The target is the HTH gntR-type domain-containing protein from Streptomyces, possibly a single domain of it: MTASKINHRAPEPPYRQIAADLIRDIEAGSLEVGSPLPSENELVVRCGVARNTVRNVVAHLRERGYVYTVPKRGTYVRQREQP
The starting binder, a nanobody numbered sequentially along its chain, is: QVQLVESGGGLVQAGGSLRLSCAASGRTFNLNSMGWFRQAPGKEREIVGAILPILGGTYYADSVRGRVTISRDYAQNTVYLQMNSLKPEDTAVYYCAAATRIKALLGGGEDAIEYWGQGTQVTVSS

Predicted complex (target, then binder):
């Protein structure tokens, strides 16, 4: 489905649902390690959500070890250590 | 419902270039993986390439790698296929497709392709 698949009635907040979709895409292997993520502004446009939601998505990905942030450079896909 | 409409097909000489467009209806379409497929006469439909919804990573079939580029315009709900160095064997009907997960486009798992366009003809003359 599409962004309309965000289930606002679900117990998980929208940023968790978006993050889960992005994690699945990263795990599918279509992005190389070290690939840059789109900017926050681009993610706001692409996801169709508020900036705070985008920040929560990226923070969640970072906490789970899927991305890392280089200050003043951006956020990048991390080499995964968990299968 | 989501509708996908391809355009930009036509007749082009070998070595030429062509850009196909796939316009999608729906405000939340940005979260779908999108793909391009083609079907030559008498052959099975095959993937040309696909693009992730948000992160923008791309996949290309070996037969077209280096000659095509897939991109998205999220504001216009449009996916493009730029084809360069076209060959007569690229002659086919080109289809746009959408799925929740890229695996459905790549032929993996039990996920199904959710939406198809009607197709646009590309003819490459020698």

The site on the target combines helical residues (Asp21, Leu22, Arg24, Asp25, Ile26, Leu43, Val45, Arg46 and Cys47) with loop residues (Met1, Thr2, Ser4, Lys5, Ser30, Leu31, Leu37 and Pro38). It therefore offers greasy patches, two acids and several basic side chains. Domains of this family typically bind DNA. In the starting model, the binder's CDR2 lies over the helical part, with Leu52, Ile54 and Leu55 in contact, while CDR1 reaches Thr2 and CDR3 reaches Lys5 and Arg24.

All structures and binding outcomes here are computed, not measured, and whether any of these designs really binds is unknown. Each trial changes the best design so far, called the baseline.

Trial 1. Thr100 sits in the binder's CDR3. What does T100V do, swapping a hydroxyl for a methyl group at nearly constant size?

Result: Predicted binding is essentially unchanged, and the baseline stays as it is. Thr100 rests against the target's Lys5 in the starting model; for Val100 the model offers no placement it is sure of. The likely inference is that this small side chain contributes little, whether polar or greasy.

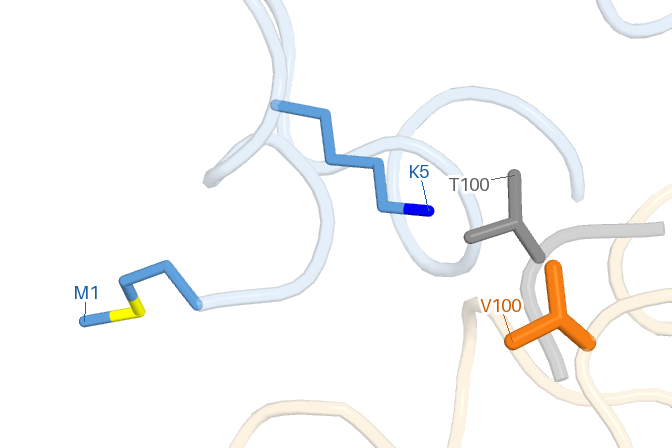
Close-up of T100V with target residues Met1 and Lys5; the old side chain is gray, the new one orange and the target's residues blue. Only one of the repeated predictions is pictured each time, with dashes for its possible hydrogen bonds; the description keeps to bonds found in a majority of the models.

Trial 2. Two edits come together: T28M in CDR1 and I102E in CDR3. How does the design respond to a longer greasy side chain at one position and a negative charge at the other?

Result: There is no real change in computed binding, so neither edit is kept. Thr28 has no steady contact with the target, and Ile102 only grazes the target's Ala28 and Ser30. Neither new side chain is placed confidently. Since little contact existed at either position, there was probably little to lose, though the pair cannot be separated.

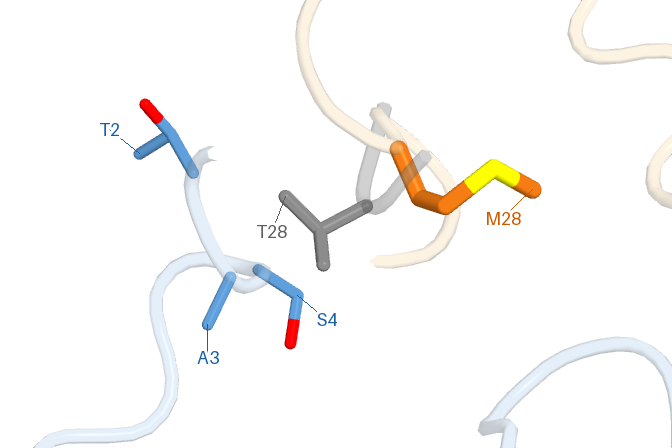
Close-up of T28M with target residues Thr2, Ala3 and Ser4.

Trial 3. The baseline still has Ile102 in CDR3. What happens with I102W, which puts a large aromatic ring there?

Result: Predicted binding is improved, and Trp102 is carried forward. Ile102 makes only slight contact with the target's Ala28 and Ser30, whereas Trp102 packs against both. As this is a single edit, the gain belongs to it. A reasonable inference is that the larger side chain covers surface that isoleucine is too small to fill.

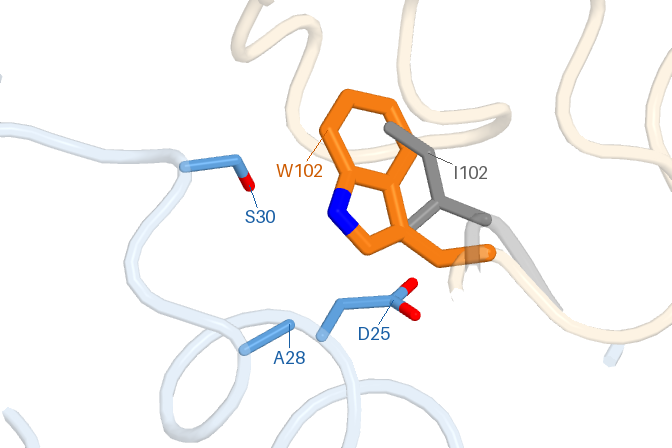
Close-up of I102W with target residues Asp25, Ala28 and Ser30.

Trial 4. Two CDR3 edits are made at once: T100N and W102R. Can a polar amide and a long positive charge serve in place of threonine and tryptophan?

Result: Computed binding goes down, and the baseline keeps Thr100 and Trp102. Asn100 has no steady contact, and Arg102 gives up the packing on Ala28 and Ser30 for a faint touch on the target's Arg24. The whole pose also shifts: the binder's Leu31 loses Thr2 and Lys5, and its Arg27 comes near Lys5, like charge facing like. The side chain of Asn30 gains a hydrogen bond to the backbone of Arg46, which does not make up the difference. Placing arginine near a basic residue plausibly hurts, but the two edits are not isolated.

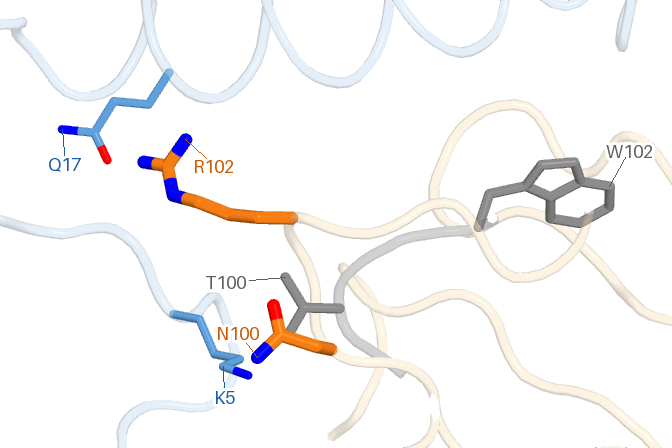
Close-up of W102R and T100N, the old binder laid onto the new pose, with target residues Lys5 and Gln17.

Trial 5. In CDR2, L52G and I54L are combined. Does the interface tolerate losing one side chain entirely while another is reshaped?

Result: Predicted binding holds level, and the baseline is retained. Leu52 packs on the target's Asp25, Ser30 and Leu31, and Gly52 keeps only a light touch on Ser30. Leu54 still packs on Leu22 and Arg46 but no longer on Cys47, and its backbone hydrogen-bonds to Asp25 as well as Arg46. The pose shifts too. Leu31 leaves Thr2, while Asn30 packs on Ala3, Pro53 packs on Asp25, and the backbone of Leu55 hydrogen-bonds to Asp25. The new contacts may offset the lost ones.

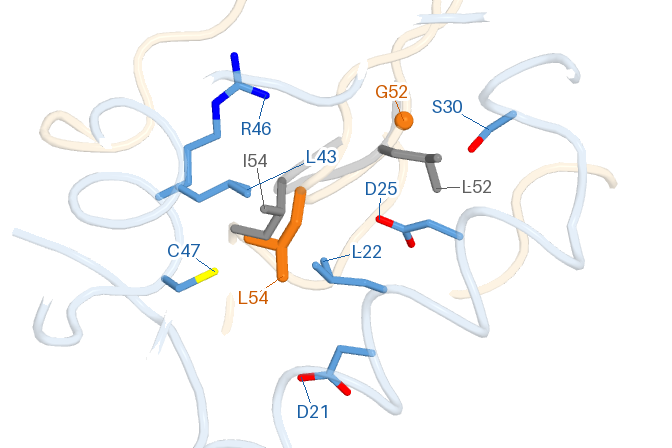
Close-up of I54L and L52G with target residues Asp21, Leu22, Asp25, Ser30, Leu43, Arg46 and Cys47.

Trial 6. Leu55 also belongs to CDR2. What follows from L55Y, which replaces a compact greasy side chain with a larger aromatic one carrying a hydroxyl?

Result: Computed binding goes down by a large margin, and the edit is dropped. Leu55 packs on the target's Leu22, Ile26 and Leu31, a wholly greasy set of neighbors. Tyr55 has no confidently modelled position. The added size, the hydroxyl or both probably suit this patch poorly.

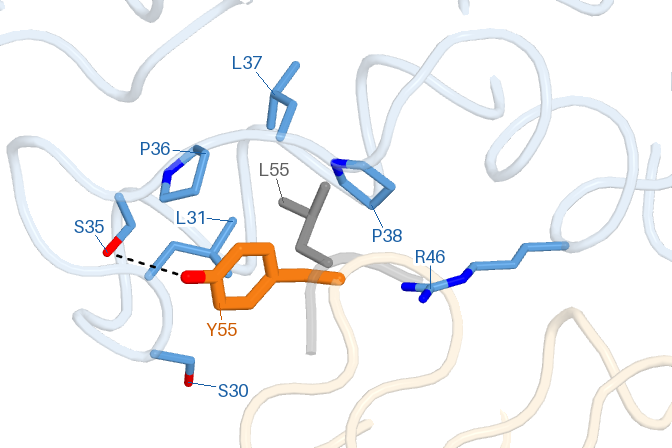
Close-up of L55Y with target residues Ser30, Leu31, Ser35, Pro36, Leu37, Pro38 and Arg46.

Trial 7. Arg101 lies in CDR3. Is its long, charged side chain needed, or will the short, greasy one of R101V do?

Result: Predicted binding is strongly reduced, and Arg101 stays. It packs on the target's Arg24 despite the two like charges being close, which would ordinarily count against it. Val101 has no confident placement. Valine is too short to reach as far, which may matter, but the listed contacts alone do not explain so large a drop.

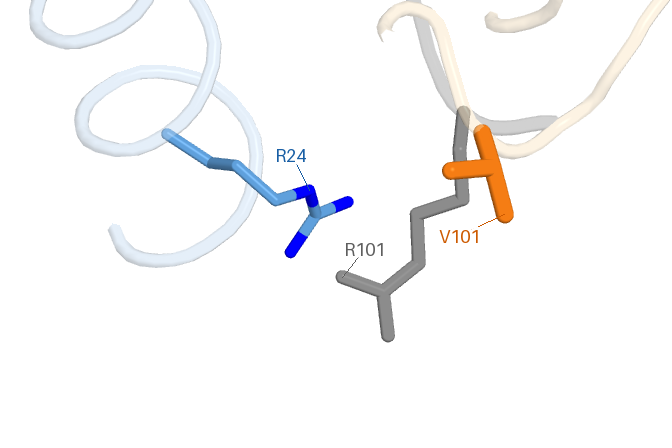
Close-up of R101V, the variant laid onto the earlier design's pose, with target residue Arg24.

Trial 8. Leu31 is in CDR1. What does L31N do, trading a greasy side chain for a polar one of similar size?

Result: No meaningful difference appears in predicted binding, and the baseline keeps leucine. Leu31 packs on the target's Thr2 and Lys5. Asn31 packs on the same two residues and adds hydrogen bonds to Thr2, including one to its backbone. Those polar contacts perhaps compensate for the lost greasiness.

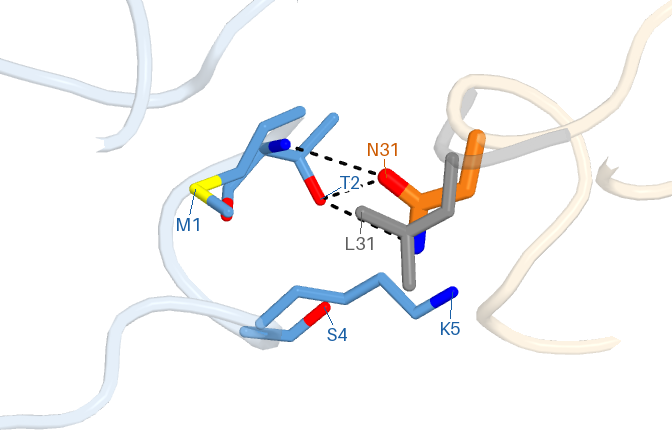
Close-up of L31N with target residues Met1, Thr2, Ser4 and Lys5.

Trial 9. At the same CDR1 position, how does L31I fare, when isoleucine is as greasy as leucine and has the same number of atoms?

Result: Computed binding falls a long way, and Leu31 remains. The packing on Thr2 and Lys5 is no longer modelled with confidence. Size and greasiness cannot be the cause, since both are matched; the different branching is the remaining suspect, but the contacts do not prove it.

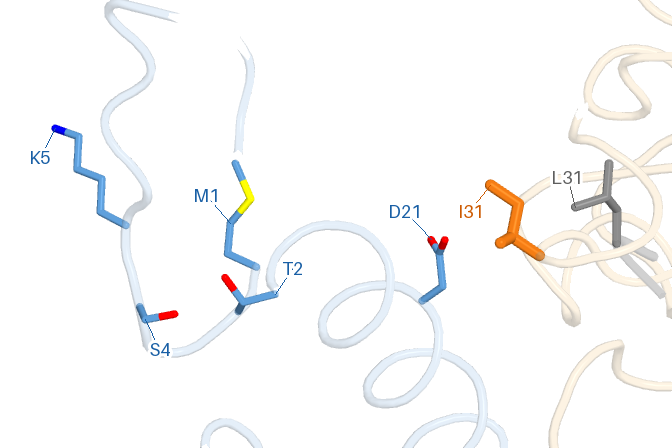
Close-up of L31I with target residues Met1, Thr2, Ser4, Lys5 and Asp21.

Trial 10. Three edits arrive together: N30T in CDR1, T58D in CDR2 and R101A in CDR3. What is their combined effect?

Result: Predicted binding is much reduced, and all three are discarded. Asn30 only brushes the target's Arg46 and Thr58 only brushes Ser30, while Arg101 packs on Arg24. None of the replacements is placed confidently. The loss of Arg101 is a plausible contributor, given the drop seen with R101V, but this trial cannot divide the blame.

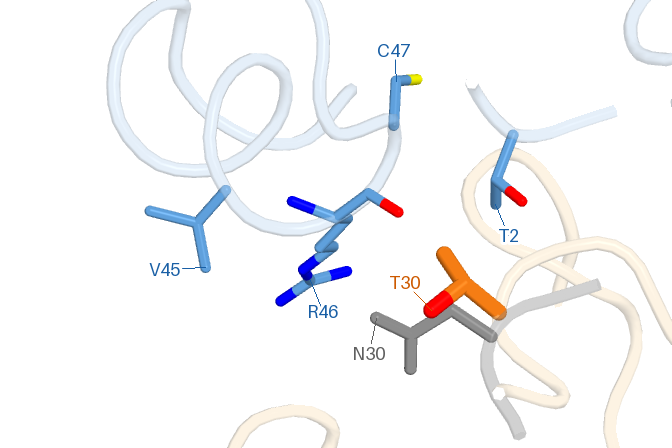
Close-up of N30T, the variant laid onto the earlier design's pose, with target residues Thr2, Val45, Arg46 and Cys47.

Trial 11. Two neighbors in CDR2 change together: I54T and L55I. Can the loop accept a smaller, more polar side chain beside a reshaped greasy one?

Result: Computed binding drops far below the baseline, which is kept. Ile54 packs on the target's Leu22, Arg46 and Cys47, with a backbone hydrogen bond to Arg46; Leu55 packs on Leu22, Ile26 and Leu31. Neither set of contacts survives in a confident model. Threonine's smaller greasy surface may be part of the reason, but the edits are not separated.

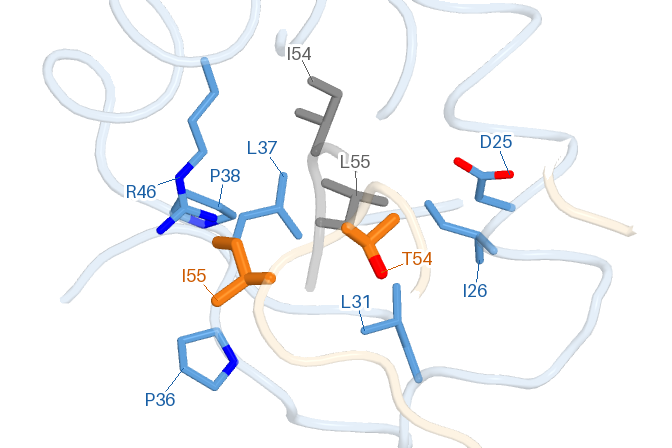
Close-up of L55I and I54T, the variant laid onto the earlier design's pose, with target residues Asp25, Ile26, Leu31, Pro36, Leu37, Pro38 and Arg46.

Trial 12. CDR2 now receives L52V and P53D, a trimmed greasy side chain next to a new negative charge. How does the pair perform?

Result: A large loss in predicted binding follows, and neither edit is adopted. Leu52 packs on Asp25, Ser30 and Leu31, while Pro53 lightly touches Asp25; both replacements lack a confident position. Asp53 would put a negative charge near a target acid, a likely source of repulsion, though L52V could share the responsibility.

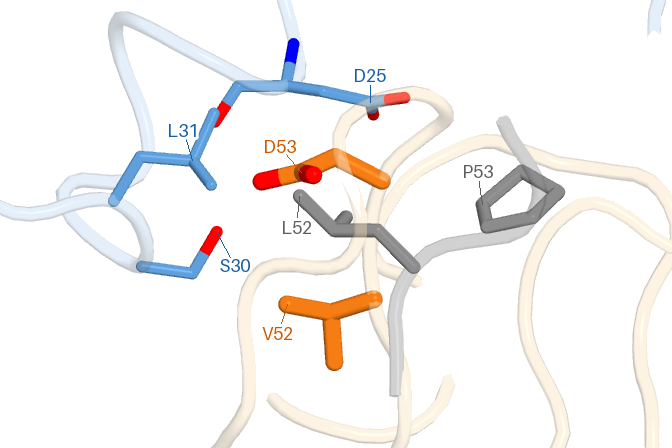
Close-up of L52V and P53D, the variant laid onto the earlier design's pose, with target residues Asp25, Ser30 and Leu31.

Trial 13. Three edits are combined: P53R in CDR2, with T100R and K103S in CDR3. What do two added positive charges and one removed do?

Result: Computed binding goes up, and all three edits join the baseline. Pro53 merely touches Asp25, whereas Arg53 packs on Asp21 and forms salt bridges with Asp21 and Asp25, though it also lies near the like-charged Arg24. Arg100 and Ser103 have no steady contact. The side chain of Asn30 gains a hydrogen bond to the backbone of Arg46. Opposite charges meeting at position 53 are the natural inference for the gain, but no trial tests P53R alone.

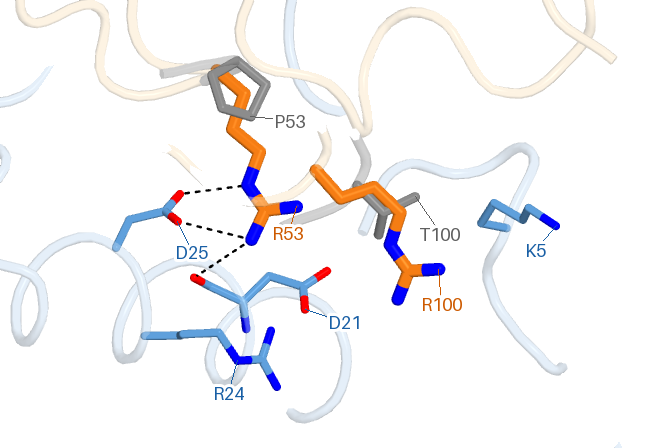
Close-up of P53R and T100R with target residues Lys5, Asp21, Arg24 and Asp25.

Trial 14. The next pair is N32Y in CDR1 and L106I in CDR3. Do these matter when neither original residue has a steady contact with the target?

Result: Predicted binding is improved again, and both edits are carried forward. Tyr32 and Ile106 still make no steady contact. The one listed change is that the binder's Arg100 comes close to Lys5, a like-charge approach that should not help. The contacts therefore leave the gain unexplained, and it cannot be assigned to either edit.

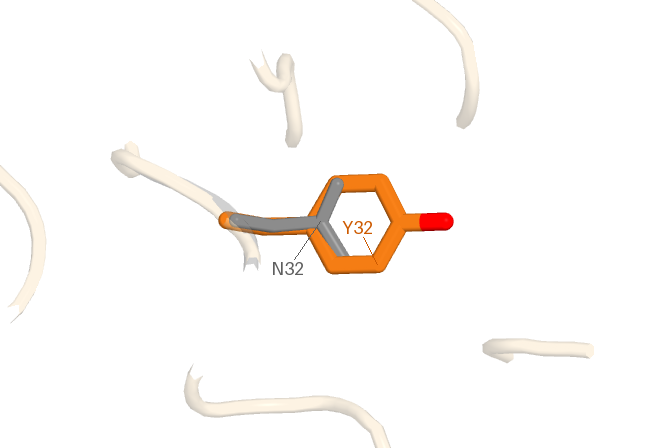
Close-up of N32Y, where no target residue is close enough to be drawn.

Trial 15. The baseline has Leu55 in CDR2. Does L55F, aromatic but without a hydroxyl, suit the position?

Result: Computed binding goes down, and leucine is kept. Both Leu55 and Phe55 pack on the target's Leu22, Ile26, Leu31 and Leu37, so the contact list does not account for the loss. The larger ring may simply fit less comfortably among the same neighbors.

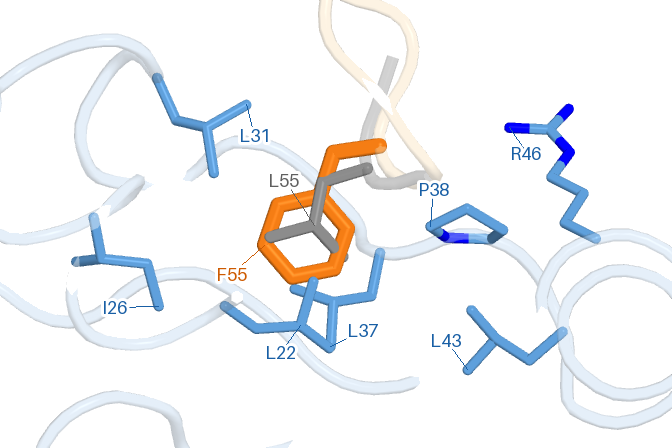
Close-up of L55F with target residues Leu22, Ile26, Leu31, Leu37, Pro38, Leu43 and Arg46.

Trial 16. Also in CDR2, what does L52I do, changing only the branching of a greasy side chain?

Result: Predicted binding is reduced, and Leu52 stays. Leucine packs on Asp25, Ser30 and Leu31; isoleucine keeps the first two but loses Leu31, and the neighboring Leu55 loses Leu37. With size and greasiness matched, the changed shape is the probable cause of these lost contacts.

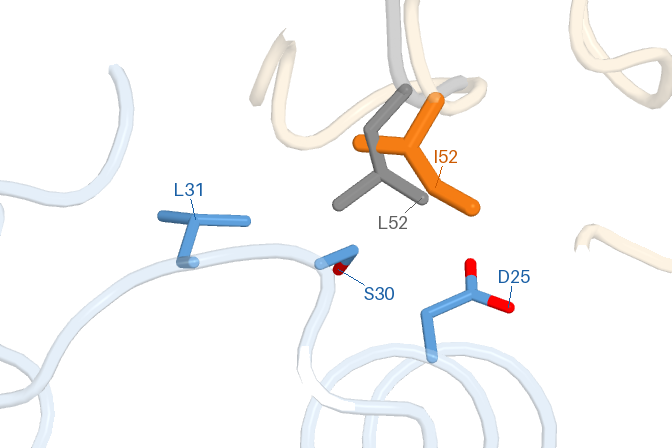
Close-up of L52I with target residues Asp25, Ser30 and Leu31.

The best design is the baseline from Trial 14, which carries N32Y, P53R, T100R, I102W, K103S and L106I: QVQLVESGGGLVQAGGSLRLSCAASGRTFNLYSMGWFRQAPGKEREIVGAILRILGGTYYADSVRGRVTISRDYAQNTVYLQMNSLKPEDTAVYYCAAARRWSALIGGGEDAIEYWGQGTQVTVSS
Its computed binding is far above that of the starting design, and its modelled interface is moderately confident.

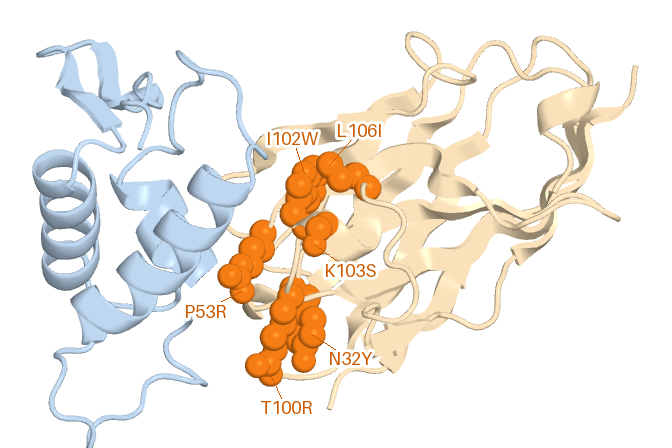
The whole final complex, target pale blue and binder pale orange, with the side chains that differ from the start as orange spheres.

What does this target want from a binder? The predictions favor a CDR2 that is greasy where it meets the helices and positive beside the acids. Position 55 needs leucine: tyrosine and phenylalanine both lower predicted binding, and isoleucine fails alongside I54T. Position 54 calls for a greasy side chain on Leu22 and Arg46; leucine is tolerated there in combination with L52G, while threonine appears only in a failed pair. At position 52, leucine is favored over isoleucine, yet glycine passes together with I54L, so its packing is helpful rather than clearly essential.

Position 53 faces Asp21 and Asp25, where arginine looks suitable and aspartate looks unwise, though both come with other edits. In CDR3, a large aromatic at 102 is the best-supported gain, and Arg101 is worth keeping although its contacts do not say why. Position 100 near Lys5 shows no clear preference. In CDR1, position 31 accepts leucine or asparagine against Thr2 and Lys5 but not isoleucine, and Asn30 is worth retaining for its hydrogen bond to Arg46. The things to avoid are negative charge beside the target's acids, bulky aromatics at 55, and the assumption that isoleucine can stand in for leucine.